The target is a nitrilase-related carbon-nitrogen hydrolase from an unclassified Pseudomonas, possibly a single domain of it.

Target sequence: QQVVVADTPVGRLGLSVCYDLRFAELYTRLREAGAELISAPSAFTAVTGAAHWEVLVRARAIETQCYLLAAAQGGMHPGPRETYGHSLLVDPWGRILAEQASGEGVLFAQRDAEEQASIRQRMPVAGHRRFSVSTAPRPITLE

Starting minibinder sequence: QKDKDIIVQIFQKDDDDDELAEYILFFGKNPESKKKIEKELKKILKNNPKLFKKALKQLDDFFQ

The predicted pose of the binder on its target:
């Protein structure tokens, strides 16, 4: 899977094509490639979505210090079961800015680049890895 | 303000099946952004008038 980061009017957008939120390393690679926002569509099942979706989306936003634009497929099922859709926009501090509980909808949020920079400055998490991760060939250094 | 840009995320059903299609739109903060957002919402939601009406209400609230 390639790490793709694109310039947009609102910042550098990382694209998580076919990425699973459970694979945190790929999200840190997007951050290291310069992402300020990440698009994170997901294929969570209804049951695991209810149990894991929100916490994983928020965790990925917190650890990458990016805005996470997380789409969730879901729907109503007959019987006592309710599927957990809950598409989310989450900021770099892990706050939910907007949520669509289920089905069709529109979400609005603001990106505050100055606040994001302040968060990253106060909590400089990106430089503490023991291994270098790169989208280009480079020697890997072990301690 | 320079760094307060607008993100709009849209979910609607794809014509090919019952799965939701996602659209993500980005707009800079400026005096014309509300009108530009309305124009894009009308285009994307042309076959979904109930969602379009709801989205316009949300847009009005967002810009207050």
């Amino acid at each position: 899977q390639q790490v793709v980061v694109a310039d947009t009017p609102v910042g550098r957008l990382g694209l998580s094509v076919c990425y699973d939120l459970r694979f945190a390393e790929l999200y840190t690679r997007l951050r290291e490639a310069g992402a300020e926002l990440i698009s994170a569509p997901s294929a969570f099942t209804a049951v695991t979505g209810a149990a894991h979706w929100e916490v994983l989306v928020r965790a990925r936003a917190i650890e990458t210090q990016c805005y996470l634009l997380a789409a969730a497929q879901g729907g109503m099922h007959p019987g006592p079961r309710e599927t957990y859709g809950h598409s989310l926009l989450v900021d770099p501090w892990g706050r939910i800015l907007a949520e669509q509980a289920s089905g069709e909808g529109v979400l609005f949020a603001q990106r505050d680049a100055e606040e994001q920079a302040s968060i990253r400055q106060r909590m400089p998490v990106a430089g503490h890895r023991r291994f270098s991760v790169s989208t280009a060939p480079r020697p890997i250094t072990l301690e | 303000q320079k760094d307060k840009d607008i993100i709009v995320q849209i979910f609607q059903k794809d014509d090919d099946d019952d799965e939701l299609a996602e659209y993500i739109l980005f707009f800079g903060k400026n005096p014309e952004s509300k009108k530009k957002i309305e124009k894009e919402l009308k285009k994307i939601l042309k076959n979904n008038p109930k969602l379009f009406k709801k989205a316009l209400k949300q847009l009005d609230d967002f810009f207050q």

All structures and outcomes here come from a structural model, so they are plausible predictions that no experiment has checked.

The first candidate carries F26G + L41A + N48S, and the modelled interface is essentially unchanged. In the binder's second strand, F26 rests against target V10 and L69, whereas glycine only grazes P9 and V10. Binder L41, in the first helix, loses a marginal contact, and serine at loop position 48 gives up the hydrogen bond to target E104. Binder I7 and Q9 pick up packing on target V10 and L69 respectively, which may compensate. The starting design remains the template, the best design so far and the one on which the next mutations are made.

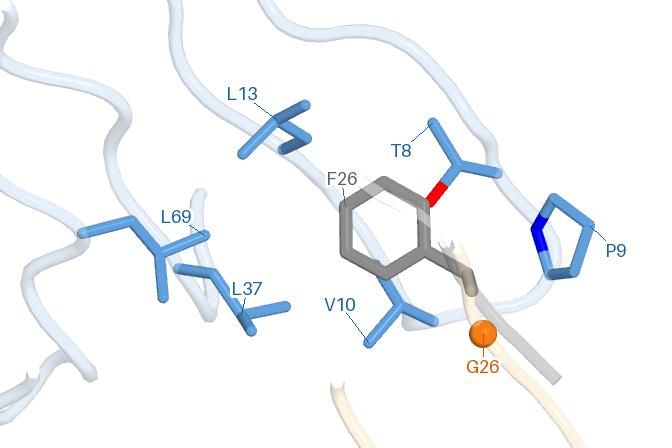
F26G near target P9, V10 and L69, with the old side chain in gray, the new one in orange and target residues in blue. Only one of the repeated predictions is pictured each time, with dashes for its possible hydrogen bonds; only those that persist from model to model count as bonds in the text.

I24M also leaves the modelled interface where it was. Methionine at this second-strand position lies against target L69 just as isoleucine does, so one hydrophobic side chain appears to stand in for another. The template stays.

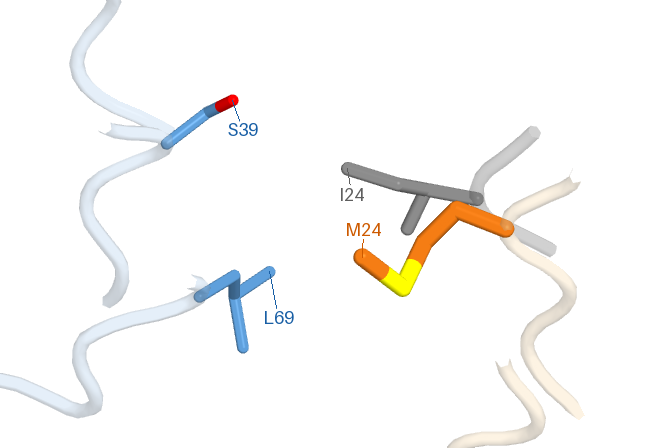
I24M with target S39 and L69.

With I7A + F11Y + I24T, the modelled interface deteriorates. In the binder's first strand, I7 packs against target L69 and R111 and shares a backbone hydrogen bond with A109, while alanine touches only V10. Binder F11 sits against target S87, Q100 and L107, with a backbone bond to G105, but tyrosine lies by P41, A71 and A72 instead. Binder T24 meets target L89 in place of L69. The binder shifts and loses the backbone bond from its D5 to target R111. Disrupted strand pairing probably outweighs the new hydrogen bonds that form, though no single mutation can be blamed. The candidate is dropped.

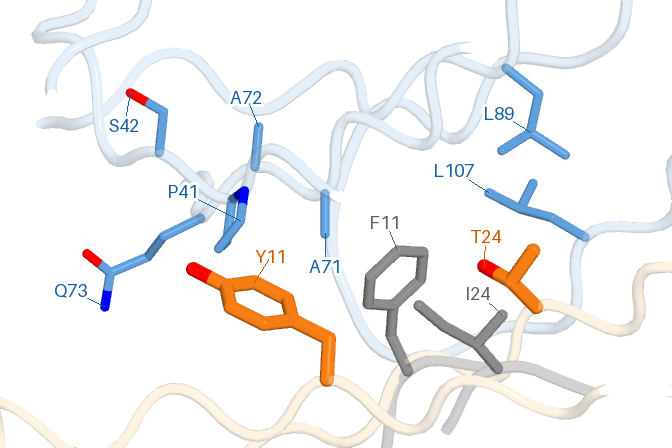
F11Y and I24T near target P41, A71, A72 and L89, with the old binder overlaid on the new pose.

V8L + I10L + F62R makes the modelled interface deteriorate too. Both first-strand leucines keep their target partners, F108 and V106, and binder L8 also reaches V106. In the second helix, binder F62 covers target F108, A109 and Q110, whereas arginine retains only F108, adding a hydrogen bond to its backbone. A charge beside this hydrophobic patch may be costly, as may losing two beta-branched residues that favor a strand. None of these mutations is kept.

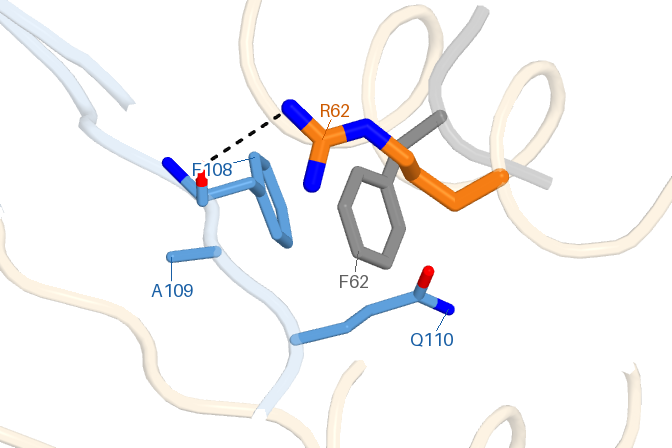
F62R with target F108, A109 and Q110.

The modelled interface holds steady under D5N + I24L + E40K. Asparagine at binder position 5, in the first strand, preserves both the packing on target V10 and the backbone bond to R111. Binder L24 no longer holds target L69, suggesting that this contact is dispensable, and position 40 in the first helix has no stable target partner with either charge. The template is unchanged.

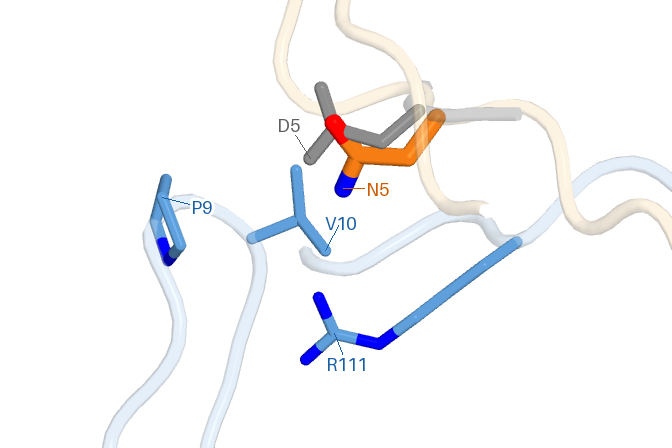
D5N with target P9, V10 and R111.

For F27D + L41P + L59F, the modelled interface deteriorates sharply. The mutated sites change little in their contacts: binder position 27 still skims target V10, position 59 still packs on F108, and position 41 loses only a faint touch on V106 and F108. Further away, binder Q12 and K13 let go of target E104. The likelier damage is to the binder's own fold, since proline disrupts helices and aspartate is a poor replacement for a hydrophobic strand residue. The candidate is discarded.

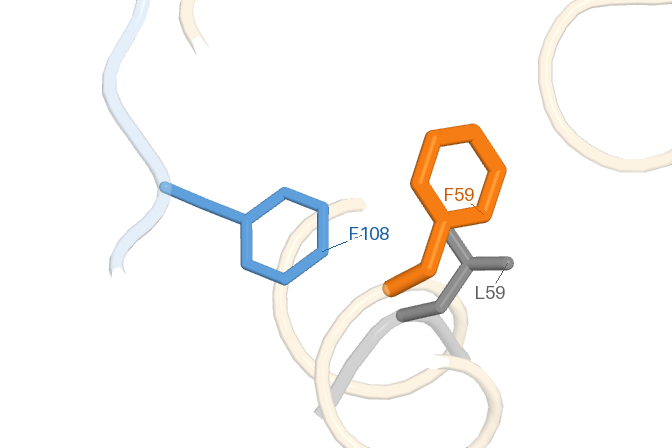
L59F with target F108.

I10K on its own makes no appreciable difference to the modelled interface. The first-strand isoleucine packs against target V106, while lysine finds no lasting partner. The binder moves: its D5 loses the backbone bond to target R111, its I7 trades L69 for V10, and its F11 gains A72 and Q73. These contacts do not explain why the outcome stays level. The template is retained.

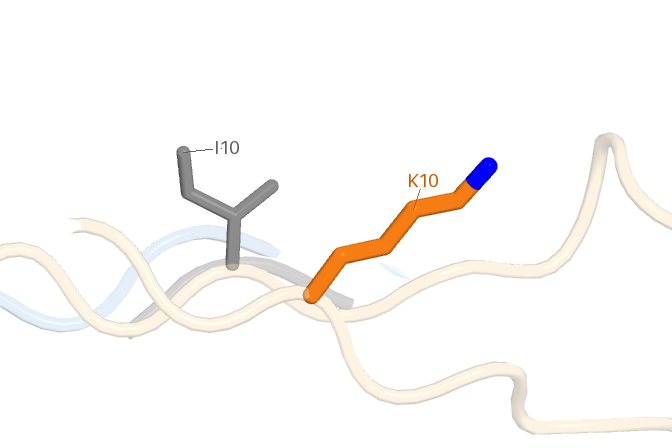
I10K, with the old binder overlaid on the new pose and no target residue near enough to draw.

With D5G, the modelled interface improves. Glycine keeps the backbone bond to target R111 but gives up aspartate's packing on V10. Binder I7 now packs on that valine, while binder I24 leaves target L69. Because the earlier candidate with asparagine here brought no gain, removing the charge seems an insufficient explanation. Extra room or backbone freedom may let the strand settle better. This candidate becomes the template.

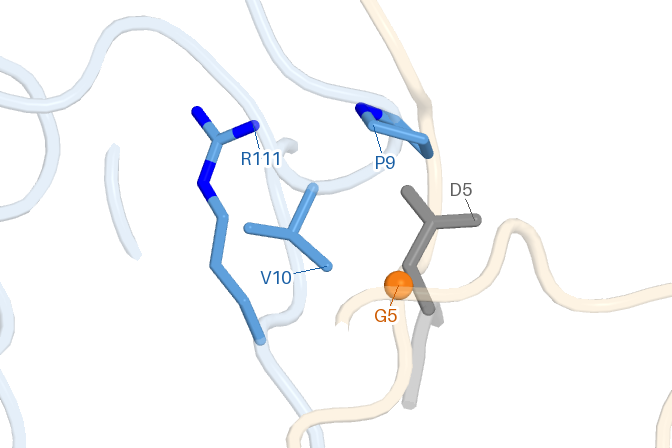
D5G with target P9, V10 and R111.

Adding I37M + N48L + F62I neither improves nor worsens the modelled interface. Binder position 37, in the first helix, stays at the fringe of target F108. Binder L48 replaces a hydrogen bond to target E104 with packing, and I62 keeps F108 and Q110 but not A109. Binder Q58 loses its bond to the target V106 backbone, while A55 gains contact with F108. The helical side of the interface seems able to absorb such exchanges, and the template stays.

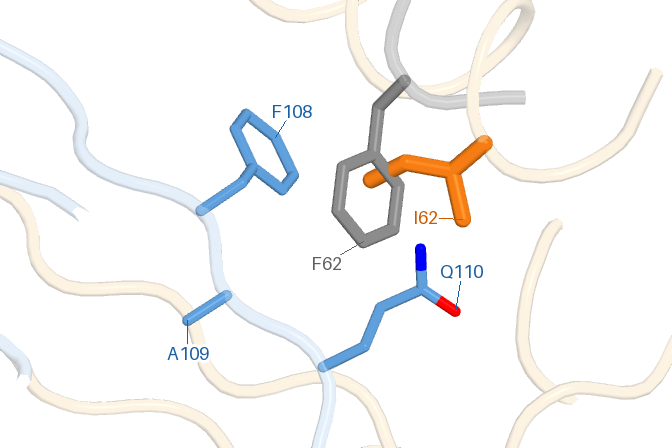
F62I with target F108, A109 and Q110.

L20M leaves the modelled interface about level. This binder loop residue still hydrogen-bonds to target Q73 through its backbone and still lies against G103 and E104. Its packing on Q73 disappears, as does that of binder Q12 on target E104, at no evident cost. The mutation is not adopted.

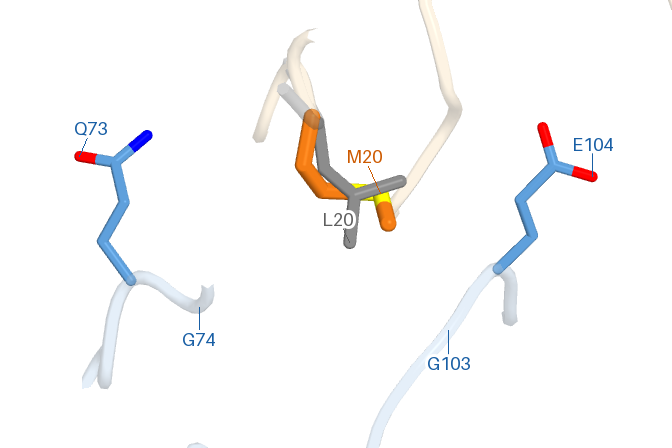
L20M with target Q73, G103 and E104.

F11E + L59F + F62L likewise produces no real change in the modelled interface. Binder E11 gives up the ring's packing on target S87, Q100 and L107, but hydrogen-bonds to S87 and keeps the backbone bond to G105. Binder F59 stays on target F108. As the smaller L62 withdraws from that residue, neighboring binder F63 moves onto it and Q110, probably filling the gap. L59F is tolerated here, which points to F27D or L41P as the cause of the earlier sharp decline. The template is kept.

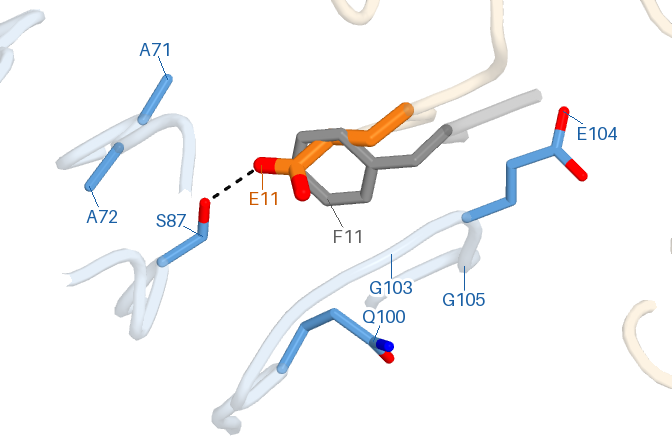
F11E with target S87, Q100 and G105.

The modelled interface is indifferent to I6V. Either residue at this first-strand position only brushes target V10 and A109, so one methyl group probably matters little. Binder E19 gains packing on target Q73 without apparent benefit, and the template stands.

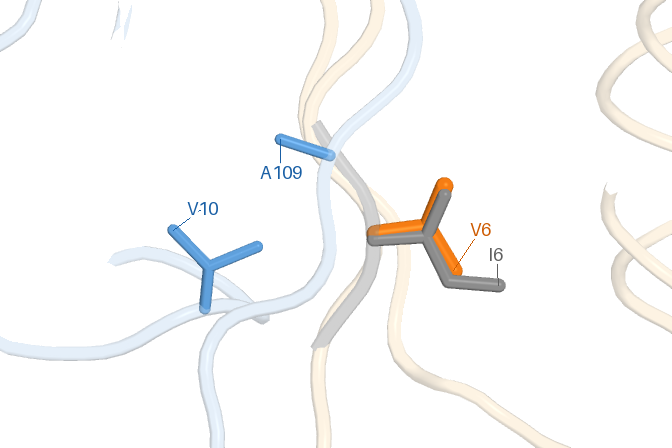
I6V with target V10 and A109.

V8P causes the modelled interface to deteriorate severely. Valine packs on target F108, while proline makes no stable contact. The binder shifts, its D3 loses the backbone bond to target A113, and its K4 loses both Q110 and a salt bridge to D112. Position 8 lies between binder I7 and Q9, which pair with the target backbone in the template. Proline, with its constrained ring and no amide hydrogen, likely distorts this stretch of strand. It is not carried forward.

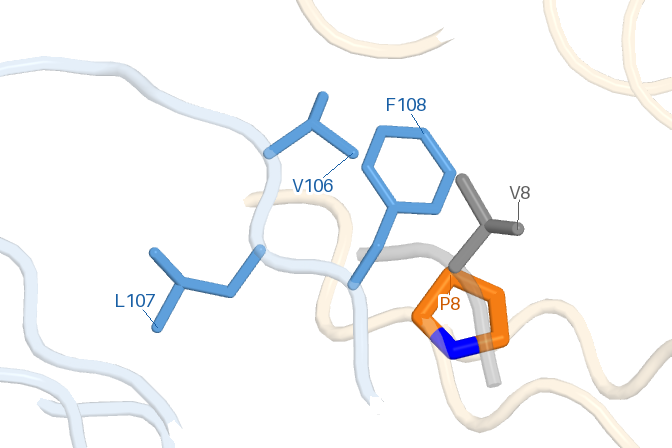
V8P with target V106, L107 and F108.

With L20F, the modelled interface is much as before. Phenylalanine reproduces leucine's backbone bond to target Q73 and its packing on Q73, G103 and E104, so the larger ring seems to fit without adding anything. Elsewhere, binder Q12 leaves target E104, and binder D3 approaches the similarly charged target E114. The template does not change.

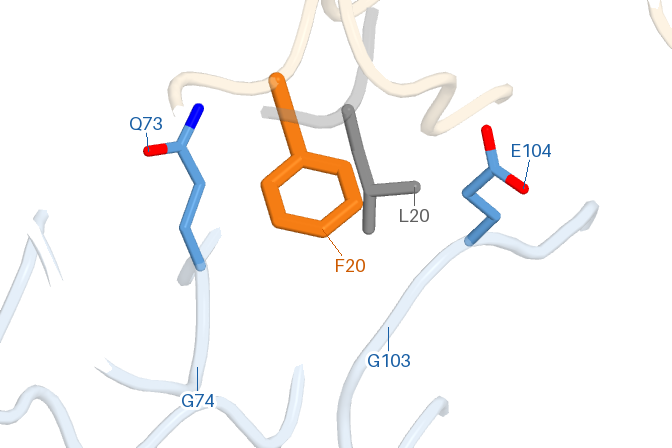
L20F with target Q73, G103 and E104.

L20I + E22T + A55L has no net effect on the modelled interface. Binder I20 packs only on target Q73 and loses the backbone bond to it. In the second strand, binder T22 is as marginal against target A71 as glutamate is, and in the second helix L55 keeps alanine's contact with V106. Binder I10 comes off target V106, but F11 gains E104 and G105, perhaps offsetting the losses. These mutations are set aside.

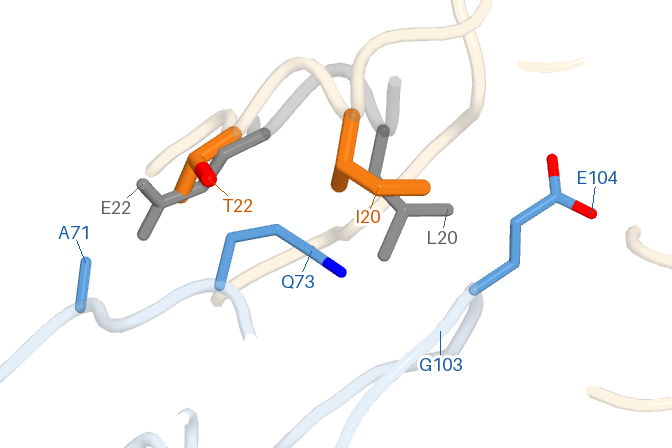
L20I and E22T with target A71, Q73, G103 and E104.

The modelled interface improves with Q1S + K2P + E22Y. The binder's N-terminal Q1 has no stable partner and K2 only skims target R111, whereas S1 hydrogen-bonds to target E36 and P2 packs on P9 and V10. Binder Y22 packs against target P41 and A71, where glutamate makes only slight contact with A71. Binder F11 also gains target A71 and E19 gains H77, although I7 leaves V10. The proline and tyrosine rings plausibly suit these nonpolar surfaces better than charged side chains do, but the credit cannot be divided among the three mutations. This is the new template.

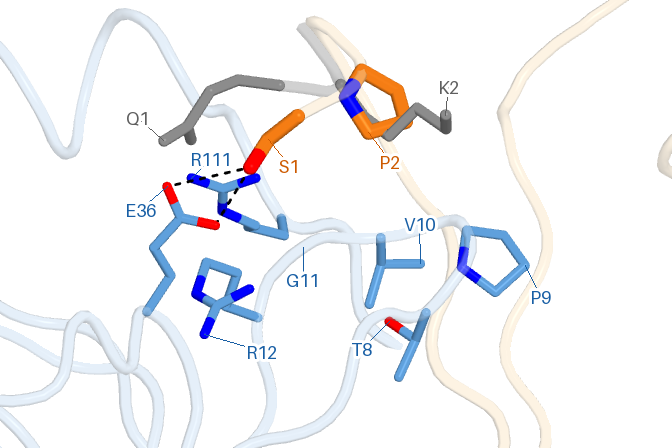
K2P and Q1S with target P9, V10, E36 and R111.

N30T leaves the modelled interface effectively the same. Neither residue at this binder loop position has a lasting target contact. A new hydrogen bond from binder D3 to the backbone of target E114 brings no evident gain, so the template is kept.

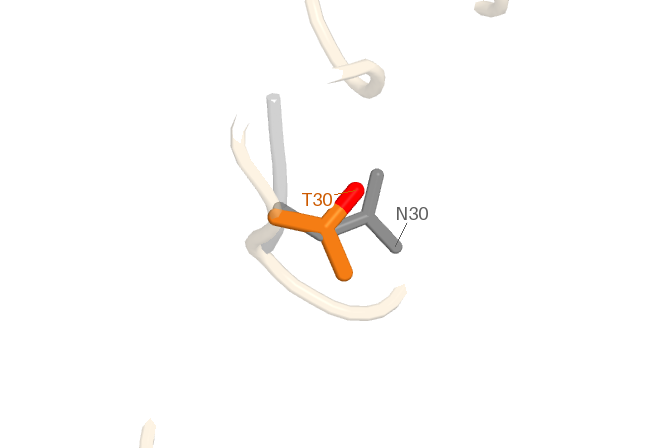
N30T, with no target residue near enough to draw.

The best design overall carries Q1S + K2P + D5G + E22Y. Its interface is confidently predicted and improves on that of the starting design.

Final sequence: SPDKGIIVQIFQKDDDDDELAYYILFFGKNPESKKKIEKELKKILKNNPKLFKKALKQLDDFFQ

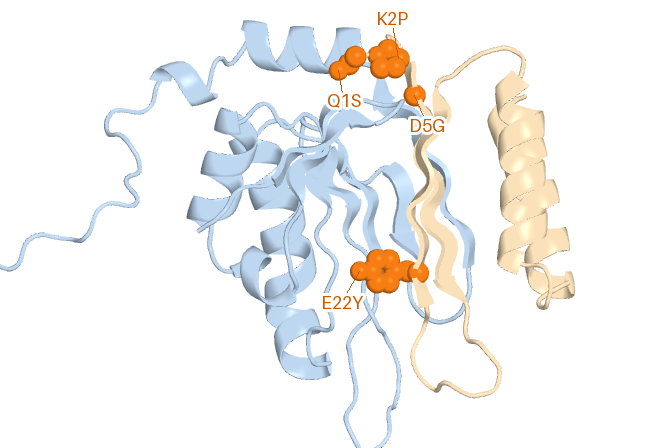
The final complex, with the target in pale blue, the binder in pale orange and side chains that differ from the start as orange spheres.

The predictions favor a binder that lays an unbroken strand along the target's G105 to A113 segment. Binder positions 3, 5, 7, 9 and 11 pair through their backbones with target A113, R111, A109, L107 and G105 respectively. Glycine is preferred at position 5. The best design retains beta-branched hydrophobic residues at 7, 8 and 10, against target L69, F108 and V106. Position 11 can either pack a phenylalanine or, in the combination tried, offer glutamate to target S87.

Around this strand, the model favors nonpolar cover for target V106 and F108 from binder positions 51, 55, 59 and 62, with some latitude in size. It also favors serine at 1, proline at 2 and tyrosine at 22 as a set, reaching target E36, P9 and V10, and P41 and A71. Binder positions 20 and 24 accept several hydrophobic side chains, and position 48 does not appear to need its hydrogen bond.

The clearest thing to avoid is proline at position 8, within the pairing strand. Proline in the first helix, aspartate at 27, arginine at 62 and alanine at 7 are also suspect, although each appears only alongside other mutations in a candidate whose modelled interface deteriorates.